Client: The target is an HPt domain-containing protein from Myxococcota.
Target sequence: MSTTEESLFAQRAAAGALPYADLLAGRMAEIATALRDGRDQAALAALGDSTDDLEHFLRFLILIQDSVGERSPDQSLAVRDYHEHILGILEGLQPALGHADLVEVADTLEDDLAPSLRSYRDLDAAVQSALSPP
Starting nanobody, numbered straight along the chain: QVQLVESGGGLVQAGGSLRLSCAASGFTFPIARIAWYRQAPGKEREWVAAIYALLNLKRYADSVKGRFTISRDNAKNTVYLQMNSLKPEDTAVYYCNVRTLTDYGGTEDYWGQGTQVTVSA

Co-folded model of the target and the binder:
């Protein structure tokens, strides 16, 4: 991918990042509700379906971090810290899934992951400004 | 180039066991999910089991839960389906499906050629 193509892709990723994060946050909250309602199979199916989108979002954050770093090191660090925060929640979720502790899964999705996805709004304006043409 | 090679099918008596393998190679994008599907004569292809790279999540269709186990050998880039307590209803062609992430938030699915499993009464 050329430098021009990378820059355009990063601008697209940044423009879509907040609505994408909000969509994922809503899905995480809905999955938590389904788990609390005892709809375990439906909830785990929805979680599985969401893993593709979560992975794409994580890859978007890396691309945004790199592209912003060319113009704004402080904003690049903020994106990196946000990305590492999301990864930490996901890593913590794995043992709960492995032990089938679905109460802990629901708690993590609703109380940690969904709010953290929504908190991308605190970065969005600065990120988009840093990637905008002069 | 992408290659998916299923193996391990065959003829087995009811109550028996088989282990299917799906060896994946040649992928340039990250593999997000590996799944097994099956298609019995005269029926539509149905999902059987999946393993997801993110969260290491494993899921099973209700008809096979407790009898089938999906697993992955990362070193060999191979996914297995251990099938125990086989029933005549499990007779089908079993297909490996690999889903990769692509640029721009998309996914692509790749299918193997299938391996026949026949369970006799």
């Amino acid at each position: 991918m050329s430098t021009t193509e990378e820059s355009l892709f990063a601008q697209r990723a940044a423009a879509g990042a907040l609505p994408y994060a909000d969509l994922l946050a809503g899905r995480m909250a809905e999955i938590a509700t389904a788990l609390r309602d005892g709809r375990d199979q439906a909830a785990l199916a929805a979680l599985g379906d969401s893993t593709d989108d979560l992975e794409h979002f994580l890859r978007f954050l890396i691309l945004i971090q790199d592209s912003v770093g060319e113009r704004s090191p402080d904003q690049s660090l903020a994106v990196r810290d946000y990305h590492e925060h999301i990864l930490g929640i996901l890593e913590g979720l794995q043992p709960a899934l492995g032990h089938a502790d679905l109460v802990e899964v629901a708690d993590t999705l609703e109380d940690d992951l969904a709010p953290s996805l929504r908190s991308y709004r605190d970065l969005d304006a600065a990120v988009q400004s840093a990637l905008s043409p002069p | 180039q992408v290659q998916l090679v299923e193996s391990g099918g065959g003829l087995v008596q009811a109550g028996g066991s088989l282990r299917l393998s799906c060896a994946a190679s040649g992928f340039t994008f990250p593999i997000a999910r590996i799944a097994w599907y099956r298609q019995a004569p005269g029926k539509e292809r149905e999902w059987v089991a999946a393993i997801y790279a993110l969260l290491n999540l494993k899921r099973y269709a209700d008809s096979v839960k407790g009898r089938f186990t999906i697993s992955r050998d990362n070193a060999k880039n191979t996914v297995y389906l251990q099938m125990n307590s086989l029933k005549p209803e499990d007779t089908a062609v079993y297909y490996c499906n690999v889903r990769t992430l692509t640029d721009y938030g998309g996914t692509e699915d790749y299918w193997g050629q299938g391996t026949q499993v026949t369970v006799s009464a």
Every structure, contact and binding effect discussed here is predicted by computer, and none is measured.

Client: The first candidate makes two edits, phenylalanine 29 to arginine in CDR1 and aspartate 103 to glutamate in CDR3. Neither old residue has a steady contact with the target. How does it compare with the starting design?

Consultant: It is level with the starting design by the score, so that design remains the template. Arg29 and Glu103 find no steady target contact either, which probably explains why so little changes. The model does lose one bond elsewhere, from the backbone of the binder's Gly105 to the target's His56.

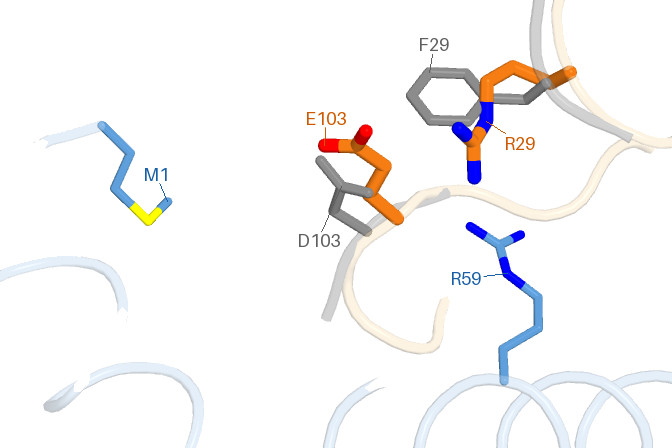
Phenylalanine 29 to arginine and aspartate 103 to glutamate, with the old side chains gray, the new ones orange, and the target's Met1 and Arg59 blue. Only one of the repeated predictions is pictured each time, with dashes for its possible hydrogen bonds; some don't hold up in repeat predictions, and the text doesn't count them.

Client: Now glycine 105 to proline, in CDR3. Gly105 has no side chain, and its backbone hydrogen-bonds to the target's His56.

Consultant: By the score this candidate is superior, and it becomes the template. The hydrogen bond to His56 disappears, but Pro105 rests against the target's Tyr20 and Phe60. A likely reason is that proline offers nonpolar surface to two aromatic residues where glycine has none to offer.

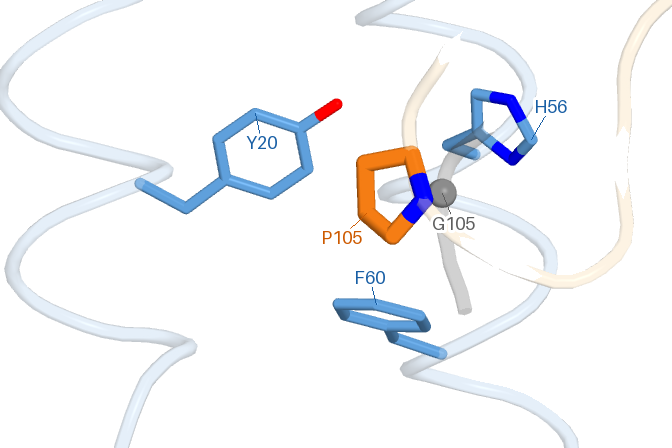
Glycine 105 to proline, with the target's Tyr20, His56 and Phe60.

Client: In CDR2, take tyrosine 52 to tryptophan. Tyr52 lies against the target's Gly48.

Consultant: The candidate is inferior by the score, and the template stands. Yet Trp52 keeps Gly48, hydrogen-bonds to its backbone and reaches Thr51 as well. The binder's Leu54 also gains Leu90 and a backbone hydrogen bond to Gln94. Against that, the binder's Asp62 loses its hydrogen bond to the target's Gln41. That loss may matter, but the contacts alone don't settle why a larger ring does less well here.

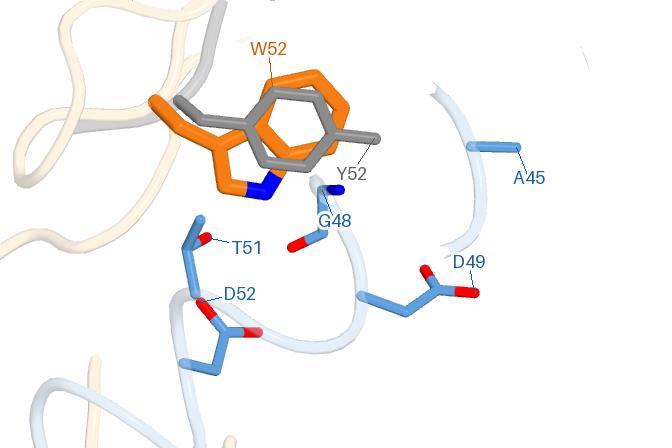
Tyrosine 52 to tryptophan, with the target's Ala45, Gly48, Asp49, Thr51 and Asp52.

Client: The next candidate pairs tyrosine 52 to asparagine with leucine 55 to isoleucine, both in CDR2. Tyr52 covers Gly48, while Leu55 sits among the target's Leu47, Leu90, Leu93 and Leu97.

Consultant: It is far inferior by the score, so the template is unchanged. The prediction gives no trustworthy placement for the variant, so there are no new contacts to read. Asparagine is smaller and more polar than tyrosine, which may cost cover over Gly48, but the pair cannot be split to say which edit does the harm.

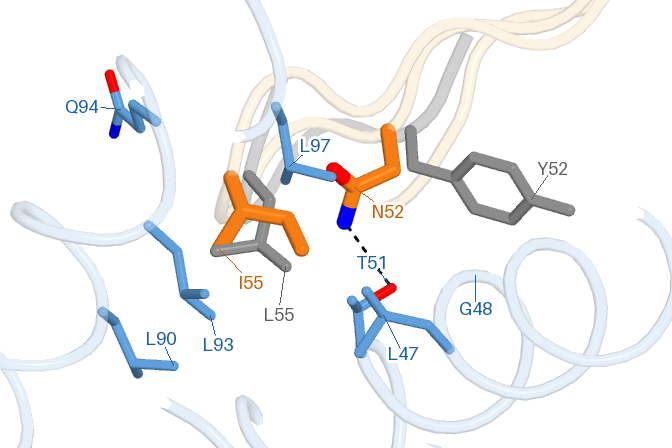
Tyrosine 52 to asparagine and leucine 55 to isoleucine, with the target's Leu47, Gly48, Thr51, Leu90, Leu93, Gln94 and Leu97.

Client: What of leucine 54 to valine in CDR2, made together with arginine 99 to proline in CDR3? The binder's Leu54 packs against the target's Thr51 and Leu54, and its Arg99 forms a salt bridge with the target's Asp52.

Consultant: Far inferior by the score; the template holds. Again the model cannot place the variant reliably. Proline carries no charge and so cannot keep the salt bridge, a plausible part of the loss, though the share due to Val54 remains unknown.

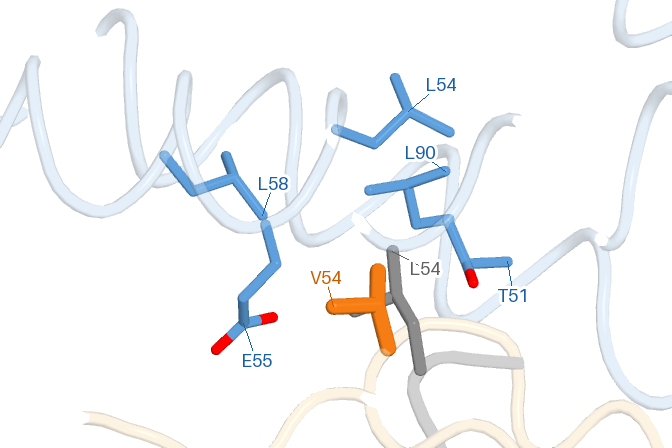
Leucine 54 to valine, with the target's Thr51, Leu54, Glu55, Leu58 and Leu90.

Client: Then a single edit in CDR1, proline 30 to isoleucine. Pro30 makes only slight contact with the target's Arg59.

Consultant: This candidate is far inferior by the score, and the template does not move. No dependable pose comes with it. So light a contact does not explain so large a drop, especially as isoleucine is nonpolar too. Proline's rigidity may help hold the loop in shape, but that is only an inference.

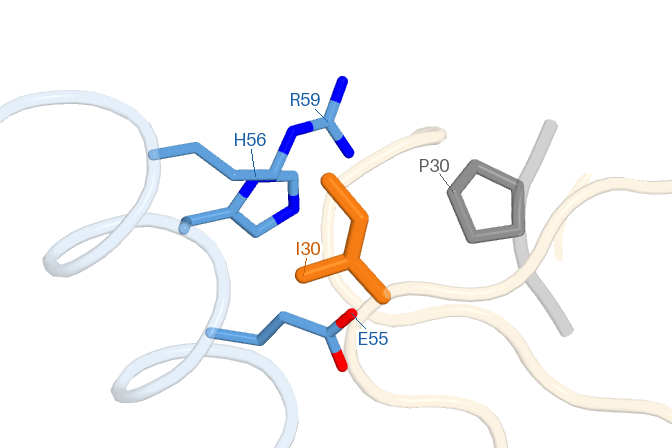
Proline 30 to isoleucine, the variant laid onto the earlier design's pose, with the target's Glu55, His56 and Arg59.

Client: Leucine 57 to valine is another single edit, in CDR2. Leu57 lightly touches the target's Leu44, Gly48 and Leu97.

Consultant: The score puts it far inferior, leaving the template in place. The variant's position is too uncertain to describe contacts. Valine is equally nonpolar but shorter, so it may fail to reach this surface.

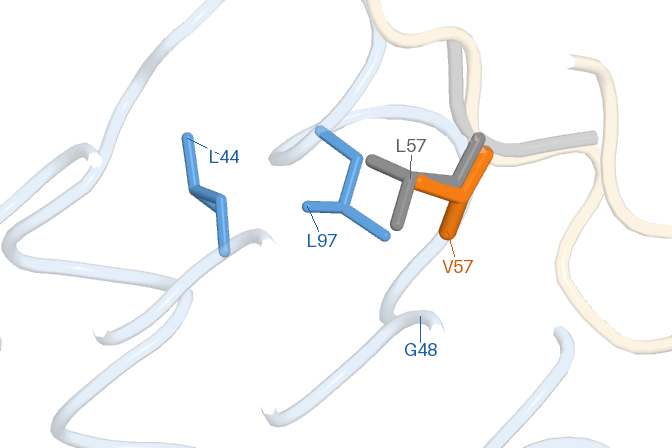
Leucine 57 to valine, with the target's Leu44, Gly48 and Leu97.

Client: Consider alanine 32 to serine in CDR1 with tyrosine 104 to phenylalanine in CDR3. Ala32 grazes the target's Asp52, and Tyr104 grazes His56.

Consultant: Together they are superior by the score, and this candidate is the new template. Ser32 hydrogen-bonds to Asp52, and Phe104 packs on Tyr20, His56 and Phe60, while the binder's Pro105 gives up its contact with Phe60. A polar group facing an acid and a ring among aromatic residues both make chemical sense, but the credit cannot be divided between them.

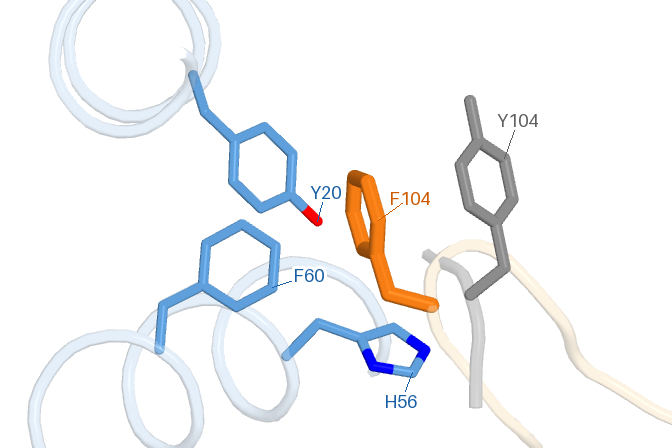
Tyrosine 104 to phenylalanine, with the target's Tyr20, His56 and Phe60.

Client: Staying in CDR3, the next candidate has leucine 101 to isoleucine and phenylalanine 104 to lysine. Leu101 packs on the target's Asp52, Glu55 and His56; Phe104 has the contacts just described.

Consultant: It is far inferior by the score, and the template stays. Ile101 keeps all three of its neighbors. Lys104 keeps only His56, now through a backbone hydrogen bond. Replacing an aromatic ring with a charged chain is the likelier cause, though the pair does not prove it.

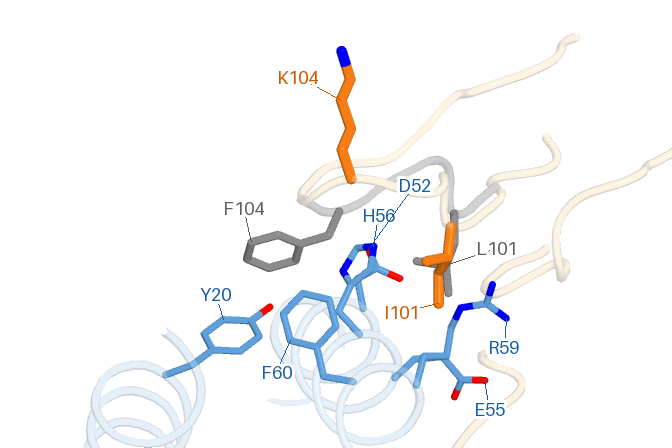
Leucine 101 to isoleucine and phenylalanine 104 to lysine, with the target's Tyr20, Asp52, Glu55, His56, Arg59 and Phe60.

Client: Position 104 comes up again, as phenylalanine 104 to leucine, alongside threonine 107 to isoleucine. Thr107 packs on the target's Asp52.

Consultant: Inferior by the score, so nothing is carried forward. Leu104 leaves Tyr20, His56 and Phe60 and packs on the target's Phe9 instead, while Ile107 has only a faint contact with Asp52. Leucine is nonpolar but has no aromatic ring, and nonpolar isoleucine suits an acid poorly; either could contribute.

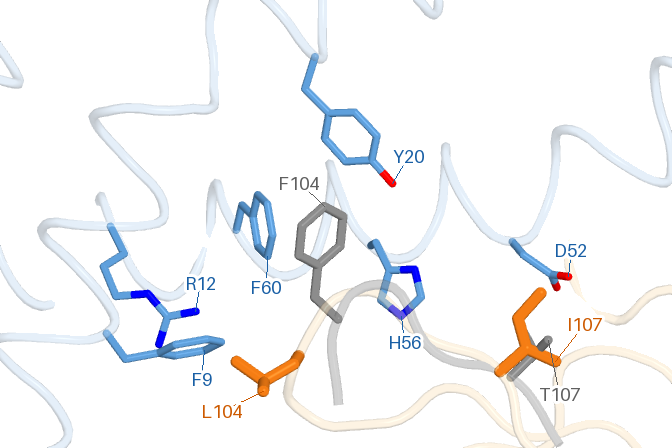
Phenylalanine 104 to leucine and threonine 107 to isoleucine, with the target's Phe9, Arg12, Tyr20, Asp52, His56 and Phe60.

Client: Isoleucine 34 to valine, in CDR1, is combined with aspartate 103 to glutamate. Ile34 has no steady target contact, and Asp103 only brushes His56.

Consultant: By the score the candidate is superior, and it takes over as the template. Val34 still has no steady target contact, and Glu103 brushes His56 just as Asp103 does. The contacts therefore do not explain the gain, and neither edit can claim it alone.

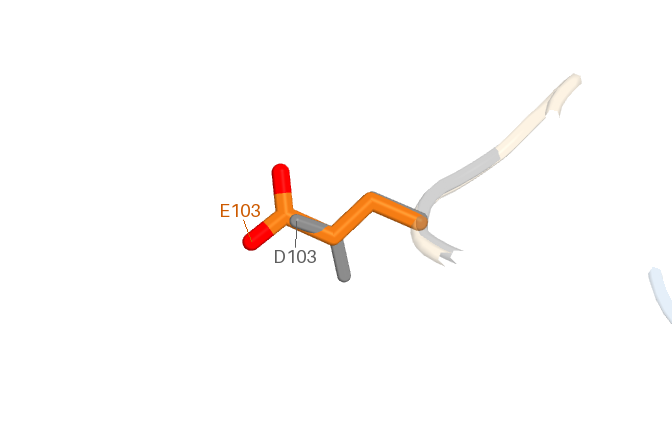
Aspartate 103 to glutamate, with no target residue close enough to be drawn.

Client: Two CDR2 edits follow, asparagine 56 to threonine and arginine 59 to threonine. Asn56 skims the target's Gln94, and the binder's Arg59 packs on Leu44 and Ala45.

Consultant: That candidate is far inferior by the score, and the template is kept. Thr56 has no steady contact, and Thr59 holds Leu44 but not Ala45. Around them, the binder's Tyr60 and Asp62 lose their hydrogen bonds to the target's Gln41, and Lys65 packs on Gln41 instead. The shorter side chain at 59 may leave this edge poorly held, although Thr56 is not ruled out.

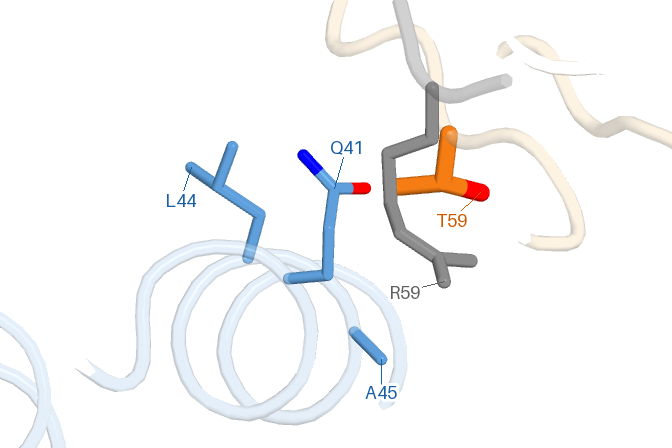
Arginine 59 to threonine, with the target's Gln41, Leu44 and Ala45.

Client: How about serine 32 to tyrosine with leucine 101 to glycine? Ser32 hydrogen-bonds to the target's Asp52, and Leu101 packs on Asp52, Glu55 and His56.

Consultant: The pair is far inferior by the score; the template remains. There is no pose firm enough to interpret. Glycine removes the whole side chain at 101, which probably hurts, but the bulk of Tyr32 could be equally to blame.

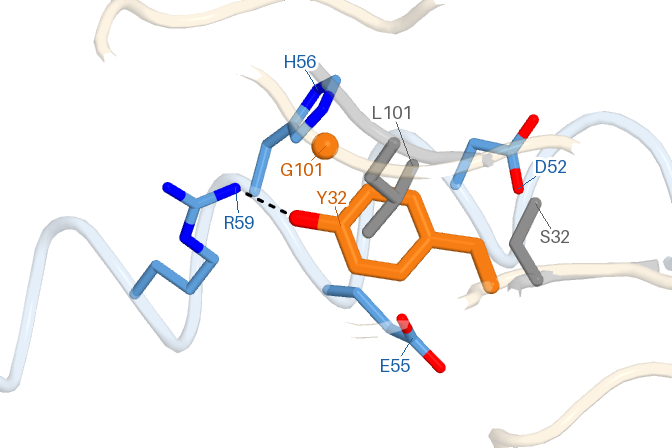
Serine 32 to tyrosine and leucine 101 to glycine, with the target's Asp52, Glu55, His56 and Arg59.

Client: Arginine 59 to lysine, made alone, keeps the positive charge at a position that packs on Leu44 and Ala45.

Consultant: Even so, it is far inferior by the score, and the template stands. The model does not settle on a believable placement. Charge alone evidently does not satisfy the prediction here; arginine's larger end group may matter, but no contact shows it.

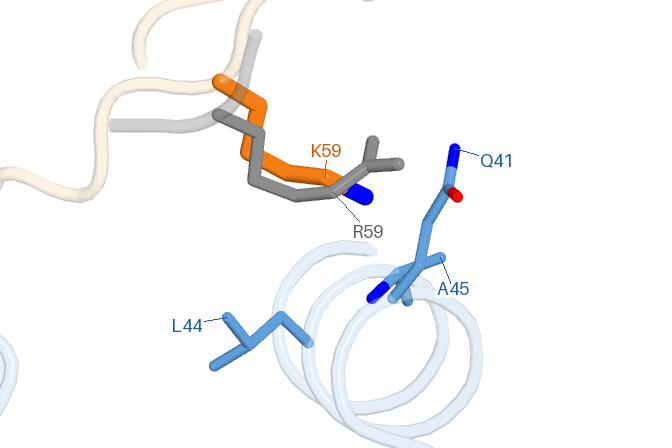
Arginine 59 to lysine, with the target's Gln41, Leu44 and Ala45.

Client: The following candidate carries leucine 55 to glutamine and phenylalanine 104 to serine. Leu55 sits among four target leucines, 47, 90, 93 and 97, and Phe104 packs on Tyr20, His56 and Phe60.

Consultant: It ranks far inferior by the score, with the template unchanged and the variant's pose unreliable. Both edits put a polar side chain where a nonpolar one meets nonpolar or aromatic neighbors. That probably accounts for the loss, in proportions the pair cannot reveal.

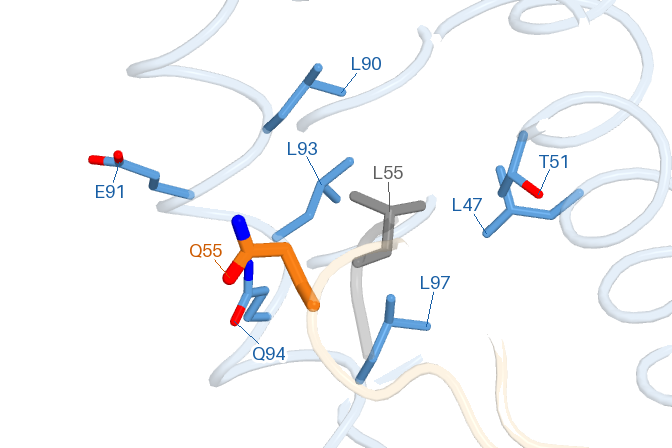
Leucine 55 to glutamine, the variant laid onto the earlier design's pose, with the target's Leu47, Thr51, Leu90, Glu91, Leu93, Gln94 and Leu97.

Client: Asparagine 56 to tyrosine is tried with proline 105 to threonine. Asn56 and Pro105 each touch the target only lightly, at Gln94 and His56 respectively.

Consultant: The result is inferior by the score, and the template is retained. Oddly, contacts increase: Tyr56 packs on Gln94, Thr105 on Tyr20, and the binder's Phe104 adds Arg12 and a backbone hydrogen bond to His56. The contacts do not explain the drop.

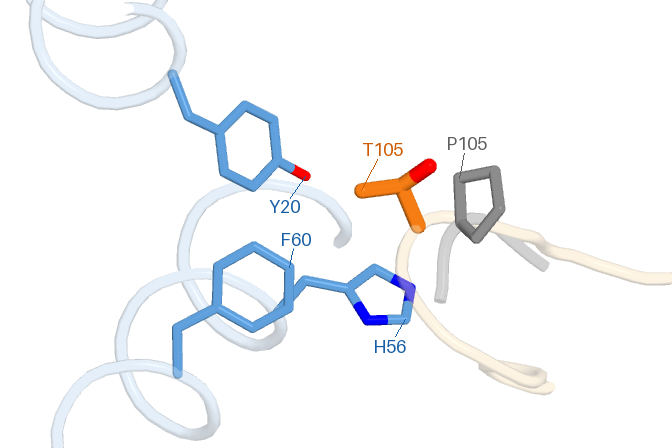
Proline 105 to threonine, with the target's Tyr20, His56 and Phe60.

Client: And arginine 99 to lysine with phenylalanine 104 to tyrosine? Arg99 has its salt bridge with Asp52, and Phe104 its three aromatic neighbors.

Consultant: The two designs are on a par by the score, so the template stays. Lys99 keeps the salt bridge, and Tyr104 packs on the same Tyr20, His56 and Phe60; only the binder's Leu57 loses its packing on Leu97. Charge and aromatic ring are both preserved, which likely explains the tie.

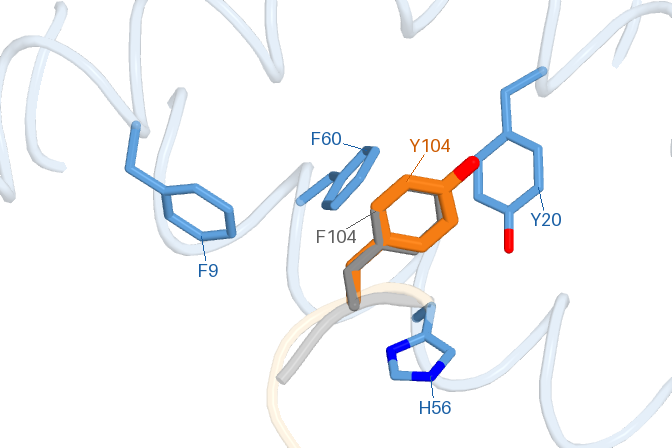
Phenylalanine 104 to tyrosine, with the target's Phe9, Tyr20, His56 and Phe60.

Client: Which design is best overall, and how does it differ from the start?

Consultant: It is the candidate that brings in Val34 and Glu103, on top of Ser32, Phe104 and Pro105. It is far superior to the starting design by the score, though its predicted interface earns only moderate confidence.
Best design: QVQLVESGGGLVQAGGSLRLSCAASGFTFPISRVAWYRQAPGKEREWVAAIYALLNLKRYADSVKGRFTISRDNAKNTVYLQMNSLKPEDTAVYYCNVRTLTEFPGTEDYWGQGTQVTVSA

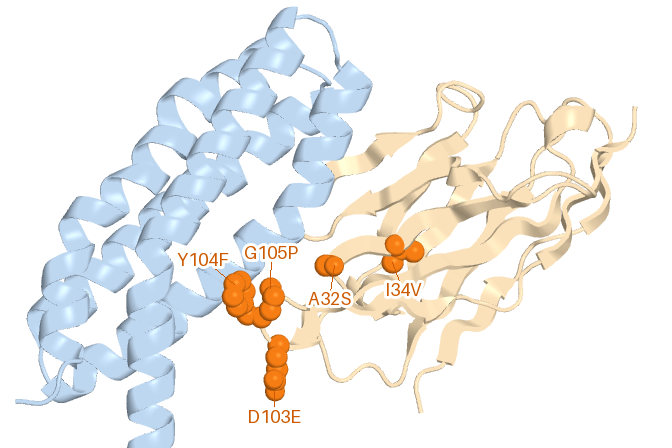
The whole final complex, target pale blue and binder pale orange, with the side chains that differ from the start as orange spheres.

Client: What, then, does this target want from a binder?

Consultant: The predictions favor a nonpolar CDR2 against the target's leucines. Leu57 should stay, since valine alone is far inferior. Leu55 and Leu54 look equally worth keeping, though their edits are tested only in pairs. Tyr52 suits Gly48 better than tryptophan does. Arg59 is best left alone: lysine fails by itself, and threonine fails in a pair.

In CDR3, position 99 needs a positive charge for Asp52, and arginine or lysine appears to serve. Position 104 calls for an aromatic ring, phenylalanine or tyrosine, near Tyr20, His56 and Phe60; leucine, lysine and serine all fare worse, always beside another edit. Proline at 105 improves on glycine. Leu101 and Thr107 are sensible to keep, on paired evidence only.

In CDR1, Pro30 matters more than its contacts suggest, and a small polar serine at 32 can hydrogen-bond to Asp52. The hydrogen bonds from Tyr60 and Asp62 to Gln41 seem worth preserving, although neither residue is itself edited. Positions 29, 34 and 103 lie largely off the target and tolerate the changes tried. What to avoid is polar or shortened side chains among the leucines, loss of charge opposite Asp52, and the assumption that more contacts mean stronger predicted binding.